Nanobody mutants against a vacuolar ATPase F subunit

Target, the vacuolar H+-transporting two-sector ATPase F subunit from Desulfuromonadales: MDIFVLGSEEVVVAFAMGGMAGRTVSDRREARDALNVDFAAEEIRLLVIEEQVAEMARDRVEALKLDPKAPLIVEVPGLSGPLEERRTPLEMVRRALGIEL

Starting nanobody: QVQLQESGGGLVQPGGSLRLSCAASGLIGSIYVMSWYRQAPGKERELVATTLFSTGETQYADSVKGRFTISRDNAKNTVSLQMNSLKPEDTAVYYCNLMEKVNGYLLPYWGQGTQVTVSS

Predicted structure:
């Protein structure tokens, strides 16, 4: 799989409805376990992490950003915005990468 | 292992209707999301409709909004796609996709596809 999502249930649902695999994370132990994976063996090239999950294991996230064998890491905000401002999973990723739609 | 059984494809005239169905079996975990994708000759596979199995929340591609309706039956582990007002551009192989949730992980599975042909 090319893209993998780590987040709260709300975020993981949104990305799963867009066809992206992922894992729900609810606490610091789960966050660290989810980041202790051989991403290259799983063929993960882009790791999308909700900001609140990244903060649960900030030291591990920053270490992965420096690892040349790790996937590209993109942090996305949560989905607590108004109904009319719902972003698509693709839009969220593109904004986090600095790519205009 | 998870198996998907698709049905309901066929040949139909423009303006007609079809109902696709996909039943899942062999689950270890639970169904998280089920979706319909389609692929026309010479084109990339595209998402058509998707539903969250716990709540029934749905999303649709812009090209099918108002014409297609996805629904799920939790008791039968089945997703259906009601396709109304069919157009020639809806001609494609339609694929069922299932995301199974096992221990927090989402695992994707694909059906073999069913042909939908819209032709006068």
């Amino acid at each position: 799989m090319d893209i993998f999502v780590l987040g709260s249930e709300e975020v993981v649902v949104a990305f799963a409805m867009g066809g992206m695999a992922g894992r729900t994370v609810s606490d610091r132990r789960e966050a660290r376990d989810a980041l202790n994976v051989d991403f290259a063996a799983e063929e993960i090239r882009l790791l999308v992490i909700e900001e609140q999950v990244a903060e649960m294991a900030r030291d591990r996230v920053e270490a992965l950003k420096l690892d040349p064998k790790a996937p590209l890491i993109v942090e996305v905000p949560g989905l607590s915005g108004p109904l009319e401002e719902r972003r698509t999973p693709l839009e969220m990723v593109r904004r986090a990468l600095g790519i205009e739609l | 292992q998870v198996q998907l059984q698709e049905s309901g494809g066929g040949l139909v005239q423009p303006g007609g209707s079809l109902r696709l169905s996909c039943a899942a079996s062999g689950l270890i975990g639970s169904i998280y999301v089920m979706s319909w994708y389609r692929q026309a000759p010479g084109k990339e596979r595209e998402l058509v409709a998707t539903t969250l199995f716990s709540t029934g929340e749905t999303q649709y591609a812009d090209s099918v909004k108002g014409r297609f309706t996805i629904s799920r039956d939790n008791a039968k582990n089945t997703v259906s796609l009601q396709m109304n007002s069919l157009k020639p551009e809806d001609t494609a192989v339609y694929y069922c996709n299932l995301m199974e949730k096992v221990n927090g992980y989402l695992l994707p599975y694909w059906g073999q596809g069913t042909q939908v042909t819209v032709s006068s």

The target site includes a helical stretch from Glu9 to Met17, a loop leading into the strand Gly22 to Thr24, and a second helical stretch from Pro89 to Leu97. Numbering is sequential along each chain, not by an antibody scheme. Every structure and effect here is a prediction, and nothing has been measured. Each mutant is compared with the parent sequence, the best design up to that point.

1. Q: What does G104T do in the nanobody's CDR3? A: It is predicted to be helpful. The starting design has no reliable binding mode, whereas Thr104 hydrogen-bonds to the target's Arg23 and to Thr24, including a backbone-to-backbone link with Thr24. Threonine adds a hydroxyl and favors an extended backbone, which probably steadies the loop along the target strand. The mutation is carried forward.

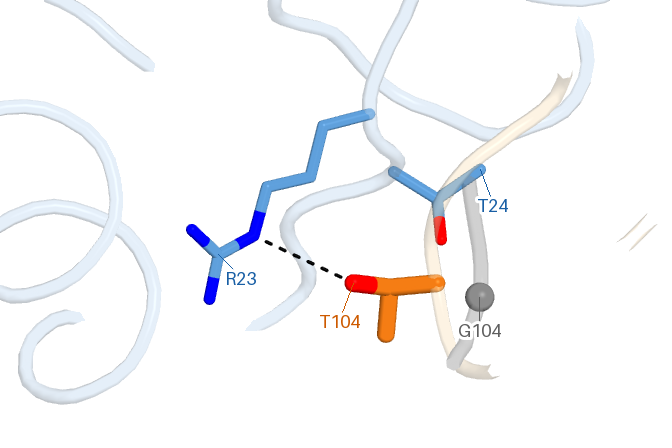
G104T near Arg23 and Thr24, with the old binder laid onto the new pose; in close-ups the old side chain is gray, the new one orange and target residues blue. Throughout, dashed lines are the polar contacts of just the one model drawn; the text follows the consensus of the predictions, so the two can differ.

2. Q: How does M99Y, also in CDR3, fare? A: The prediction is that it is very harmful. Met99 rests against the target's Ala16, but with tyrosine the nanobody no longer docks convincingly. A broad, rigid ring may not fit where a flexible chain does. Met99 stays.

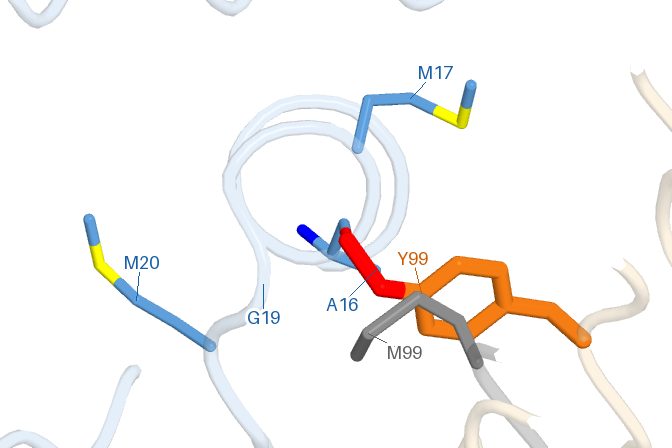
M99Y with target residues Ala16, Met17, Gly19 and Met20.

3. Q: What follows from E57S in CDR2? A: This mutation is predicted to be strongly harmful. Glu57 lies against the target's Leu90, and the serine mutant has no dependable placement. Serine gives up both length and charge, so either could matter. The parent sequence is unchanged.

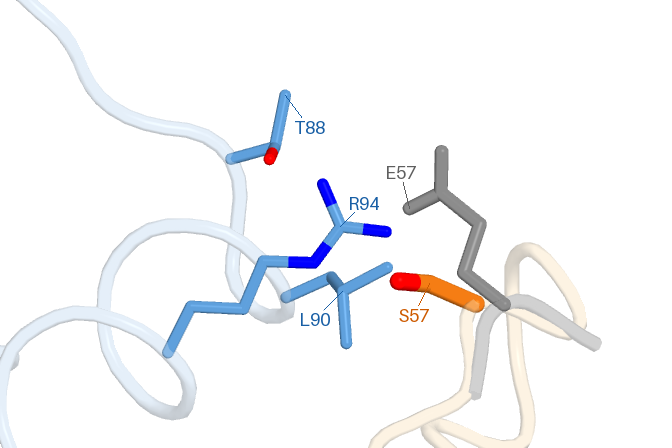
E57S laid onto the earlier design's pose, near target residues Thr88, Leu90 and Arg94.

4. Q: What is the effect of L106M in CDR3? A: It is predicted to be very helpful. Like leucine, Met106 touches the target's Val12 and shares a backbone hydrogen bond with Gly22. Elsewhere, the nanobody's Met99 gains contact with Met17, while its Tyr32 loses a hydrogen bond to Glu9. The unbranched chain may let CDR3 settle more closely, though the contacts hardly explain so large a gain. This mutant becomes the parent sequence.

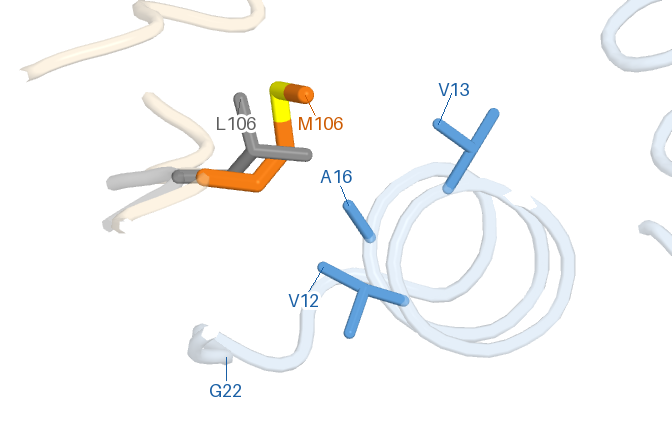
L106M with target residues Val12, Val13, Ala16 and Gly22.

5. Q: What does M99Y do with Met106 present? A: Again it is predicted to be very harmful. Met99 now covers the target's Ala16 and Met17, and tyrosine once more leaves the binding mode uncertain. The same result in both backgrounds suggests that the ring itself fits poorly. Methionine is retained.

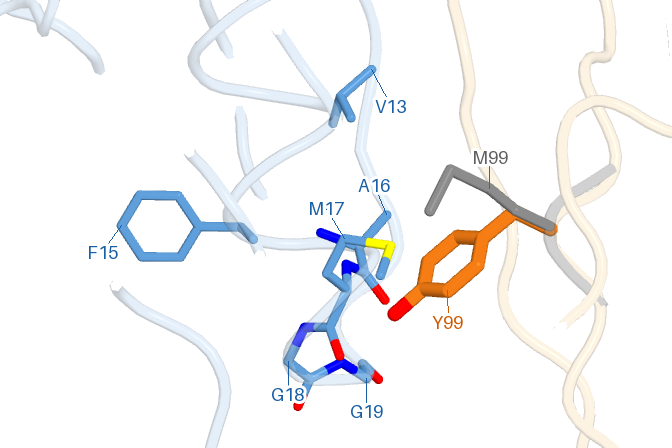
M99Y laid onto the earlier design's pose, near target residues Val13, Ala16 and Met17.

6. Q: How does K101H in CDR3 compare? A: A strongly harmful effect is predicted. Lys101 forms a salt bridge with the target's Glu9, while histidine, shorter and mostly uncharged, finds no lasting partner. The nanobody moves, its Leu47 leaving Leu97 and its Leu52 leaving Pro89 and Leu90. The charge pair likely helps orient the whole interface, and Lys101 is kept.

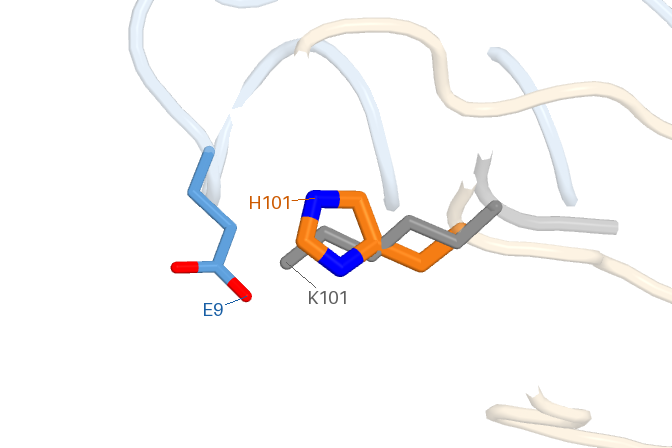
K101H beside the target's Glu9.

7. Q: What happens with T104G, which restores the original CDR3 residue? A: The reversal is predicted to be very harmful. Glycine keeps the backbone pairing with the target's Thr24 but loses threonine's other hydrogen bonds to Arg23 and Thr24. The nanobody repositions: Thr50 meets the target's Met17, while Leu47 and Leu52 come off the second helix. Backbone pairing alone appears insufficient, so Thr104 remains.

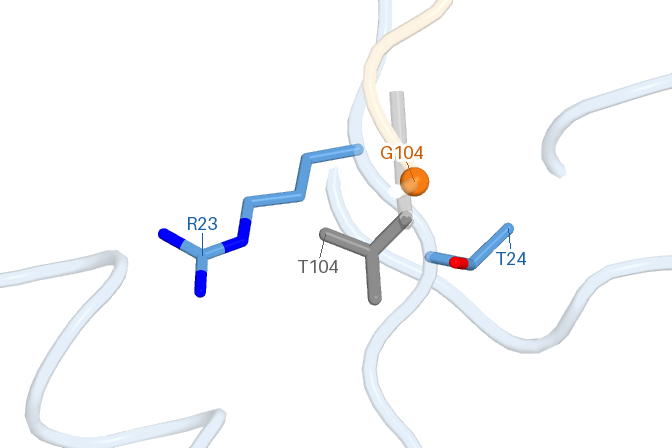
T104G with target residues Arg23 and Thr24.

8. Q: What does L52M do in CDR2? A: It is predicted to be severely harmful. Leu52 sits against the target's Pro89 and Leu90, but methionine holds no consistent contact. The nanobody's Glu57 also loses Leu90, and its Leu47 and Gln59 lose Leu97. A longer, more mobile chain may seat poorly here despite being hydrophobic. The mutation is dropped.

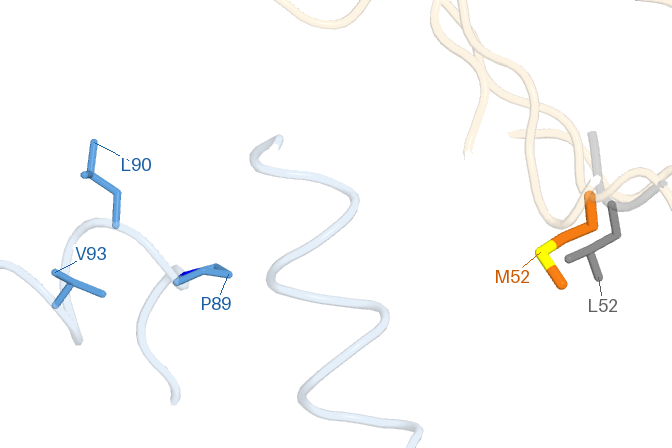
L52M with target residues Pro89, Leu90 and Val93.

9. Q: How does Y105R in CDR3 turn out? A: This mutant is predicted to be very harmful. Tyr105 lies against the target's Phe4 and Arg23 and hydrogen-bonds to the latter. Arginine only rests against Arg23, placing like charges together. Lost aromatic contact, the missing hydrogen bond and repulsion could all contribute. Tyr105 stays.

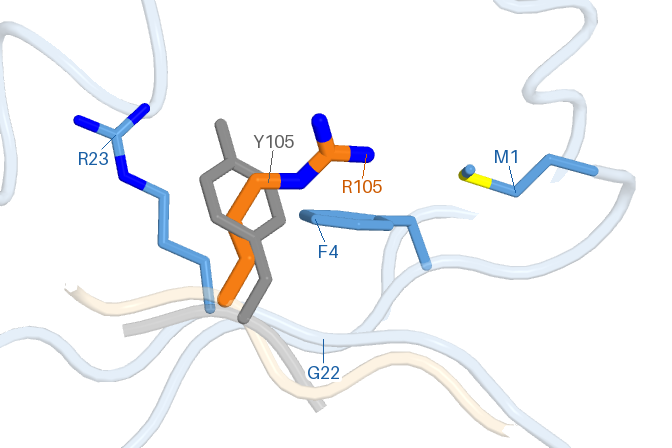
Y105R with target residues Phe4, Gly22 and Arg23.

10. Q: What comes of E57L in CDR2? A: It too is predicted to be strongly harmful. Leucine touches the target's Leu90 just as glutamate does, although the nanobody's Gln59 loses Leu97. Hydrophobic contact at position 57 is evidently not enough, and the contacts leave the size of the loss unexplained. Glu57 is retained.

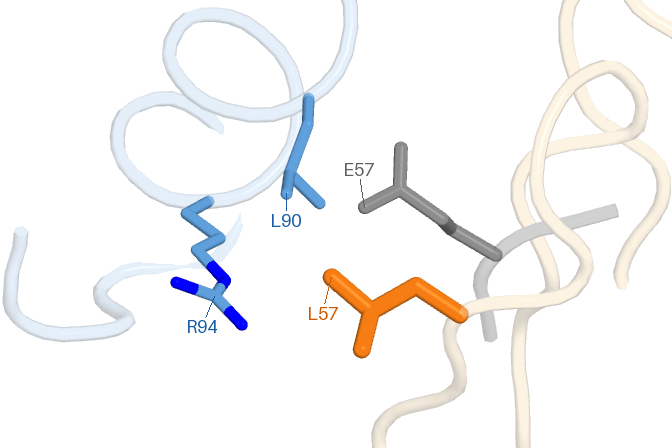
E57L near target residues Leu90 and Arg94.

11. Q: What is the result of Y105W in CDR3? A: Tryptophan is predicted to be very harmful. It keeps contact with the target's Phe4 and Arg23 but loses the hydrogen bond to Arg23. The nanobody's Tyr32 regains its bond to Glu9, yet Leu52 and Glu57 lose Leu90, and Gln59 loses Leu97. Together with Y105R, this suggests a need for tyrosine's particular ring and hydroxyl. The parent sequence stands.

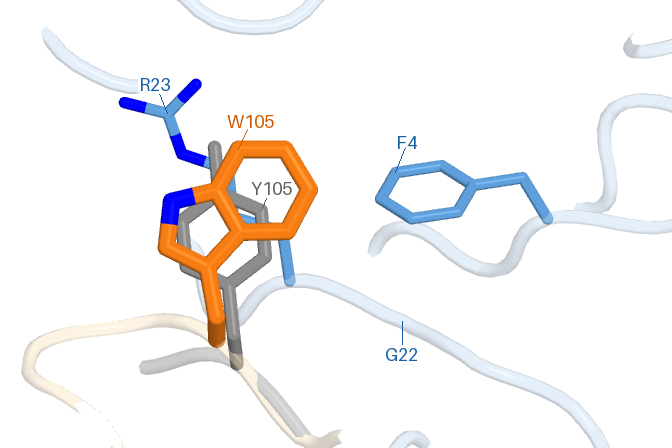
Y105W with target residues Phe4, Gly22 and Arg23.

12. Q: How does E57Q in CDR2 fare? A: The predicted effect is severely harmful. Glutamine fails to hold the target's Leu90, the nanobody's Leu52 also loses that residue, and Gln59 leaves Leu97. Serine, leucine and the similarly shaped glutamine all lack glutamate's negative charge, so charge may be what counts. The target's Arg94 is nearby, but no salt bridge is seen. Glu57 stays.

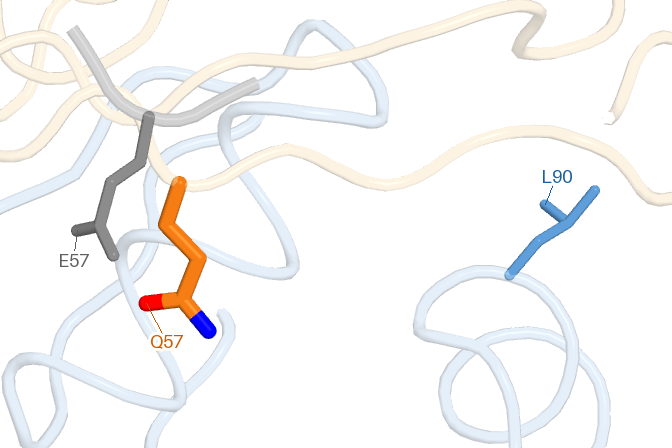
E57Q beside the target's Leu90.

13. Q: What does Q59W do in CDR2? A: It is predicted to be harmful. Gln59 touches the target's Leu97, whereas tryptophan lies along Arg87, Thr88 and Pro89 and hydrogen-bonds to the Arg87 backbone. The binding mode rearranges: the nanobody's Leu47 moves from Leu97 to Pro89, Leu52 trades Pro89 and Leu90 for Ala96, and Glu57 reaches Met92. The new contacts apparently do not repay the displacement, and Gln59 is kept.

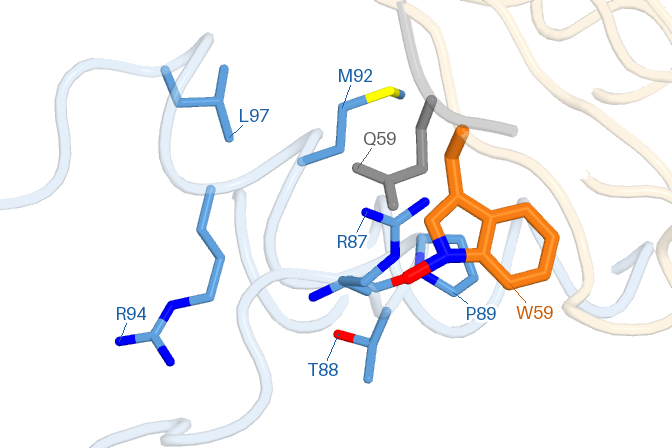
Q59W with target residues Arg87, Thr88, Pro89 and Leu97.

14. Q: What is the effect of L52D in CDR2? A: This mutation is predicted to be helpful. Aspartate keeps leucine's contacts with the target's Pro89 and Leu90. The nanobody's Thr50 gains Leu90, Met99 gains Val13, and Tyr32 hydrogen-bonds to Glu9 again, while Tyr37 loses a bond to the Met17 backbone and Gln59 loses Leu97. Aspartate forms no salt bridge, so its smaller size may be what lets the neighbors close in. Asp52 joins the parent sequence.

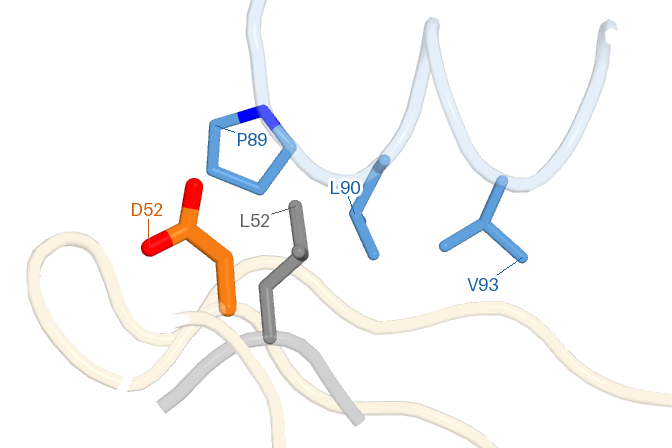
L52D with target residues Pro89, Leu90 and Val93.

15. Q: What follows from D52P in CDR2? A: It is predicted to be harmless, with essentially no change. Proline touches the target's Ala96 instead of Pro89 and Leu90 as the nanobody resettles. Its Tyr32 leaves Val13 and Pro89 to join Val33 against Leu97, and Leu47 switches from Leu97 to Pro89. Another compact residue thus seems acceptable, in a different arrangement. With nothing gained, Asp52 remains.

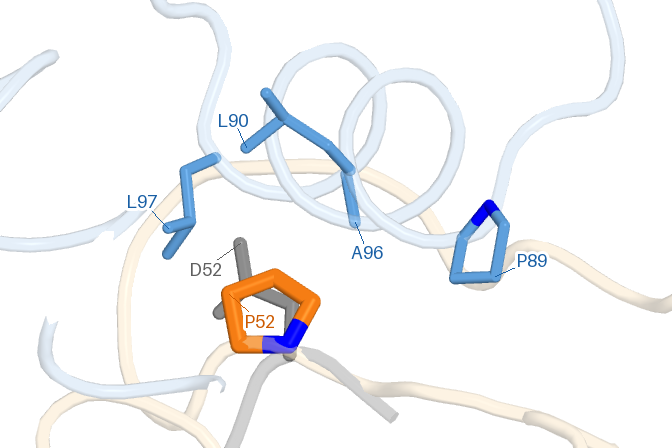
D52P with target residues Pro89, Leu90, Ala96 and Leu97.

16. Q: How does Y32W in CDR1 compare? A: It is predicted to be very harmful. Tyr32 hydrogen-bonds to the target's Glu9 and spans Val13 and Pro89. Tryptophan lies against Val12, Val13 and Thr24, giving up Glu9 and Pro89, and the nanobody's Met99 loses Val13. The larger ring probably cannot bridge the two helices as tyrosine does. Tyr32 is kept.

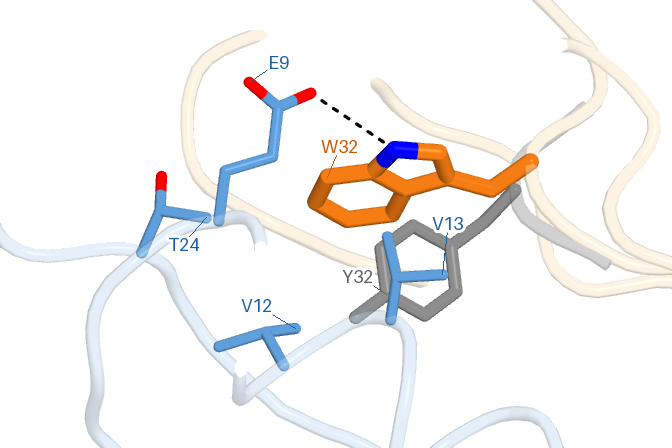
Y32W with target residues Glu9, Val12, Val13 and Thr24, the old binder laid onto the new pose.

The best design combines G104T, L106M and L52D. It is predicted to be far better than the start, with a confidently modelled interface.

Final nanobody: QVQLQESGGGLVQPGGSLRLSCAASGLIGSIYVMSWYRQAPGKERELVATTDFSTGETQYADSVKGRFTISRDNAKNTVSLQMNSLKPEDTAVYYCNLMEKVNTYMLPYWGQGTQVTVSS

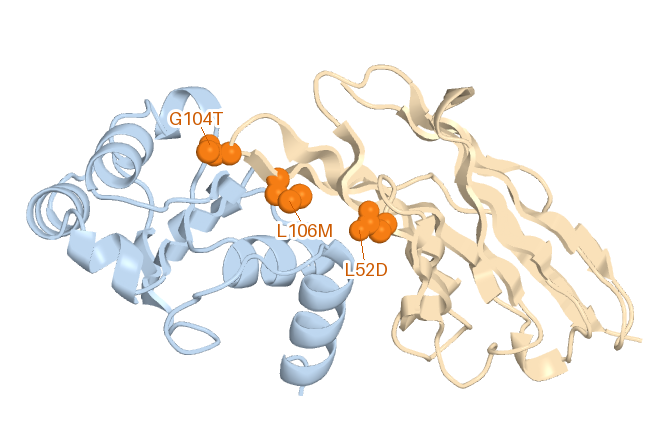
The final complex, with the target pale blue, the binder pale orange and side chains that differ from the start as orange spheres.

The predictions favor a CDR3 that follows the target strand and covers the neighboring helix. Along the strand, they call for hydroxyl-bearing Thr104 at Arg23 and Thr24, and aromatic Tyr105 at Phe4 and Arg23. Flexible, hydrophobic Met106 and Met99 suit the target's Val12, Val13, Ala16 and Met17, while positively charged Lys101 pairs with Glu9. The nanobody's Pro108, never varied, covers Ala16 and the loop from Gly19 to Ala21.

Toward the second helix, the predictions favor Tyr32 bridging the target's Val13 and Pro89, a compact residue at position 52, and negatively charged Glu57 beside Leu90. The nanobody's untested Val33, Thr50 and Leu47 add contact with Pro89, Leu90 and Leu97, respectively. The predictions disfavor larger rings at nanobody positions 32, 59, 99 and 105, methionine at 52, glycine at 104, arginine at 105, and loss of charge at 57 or 101.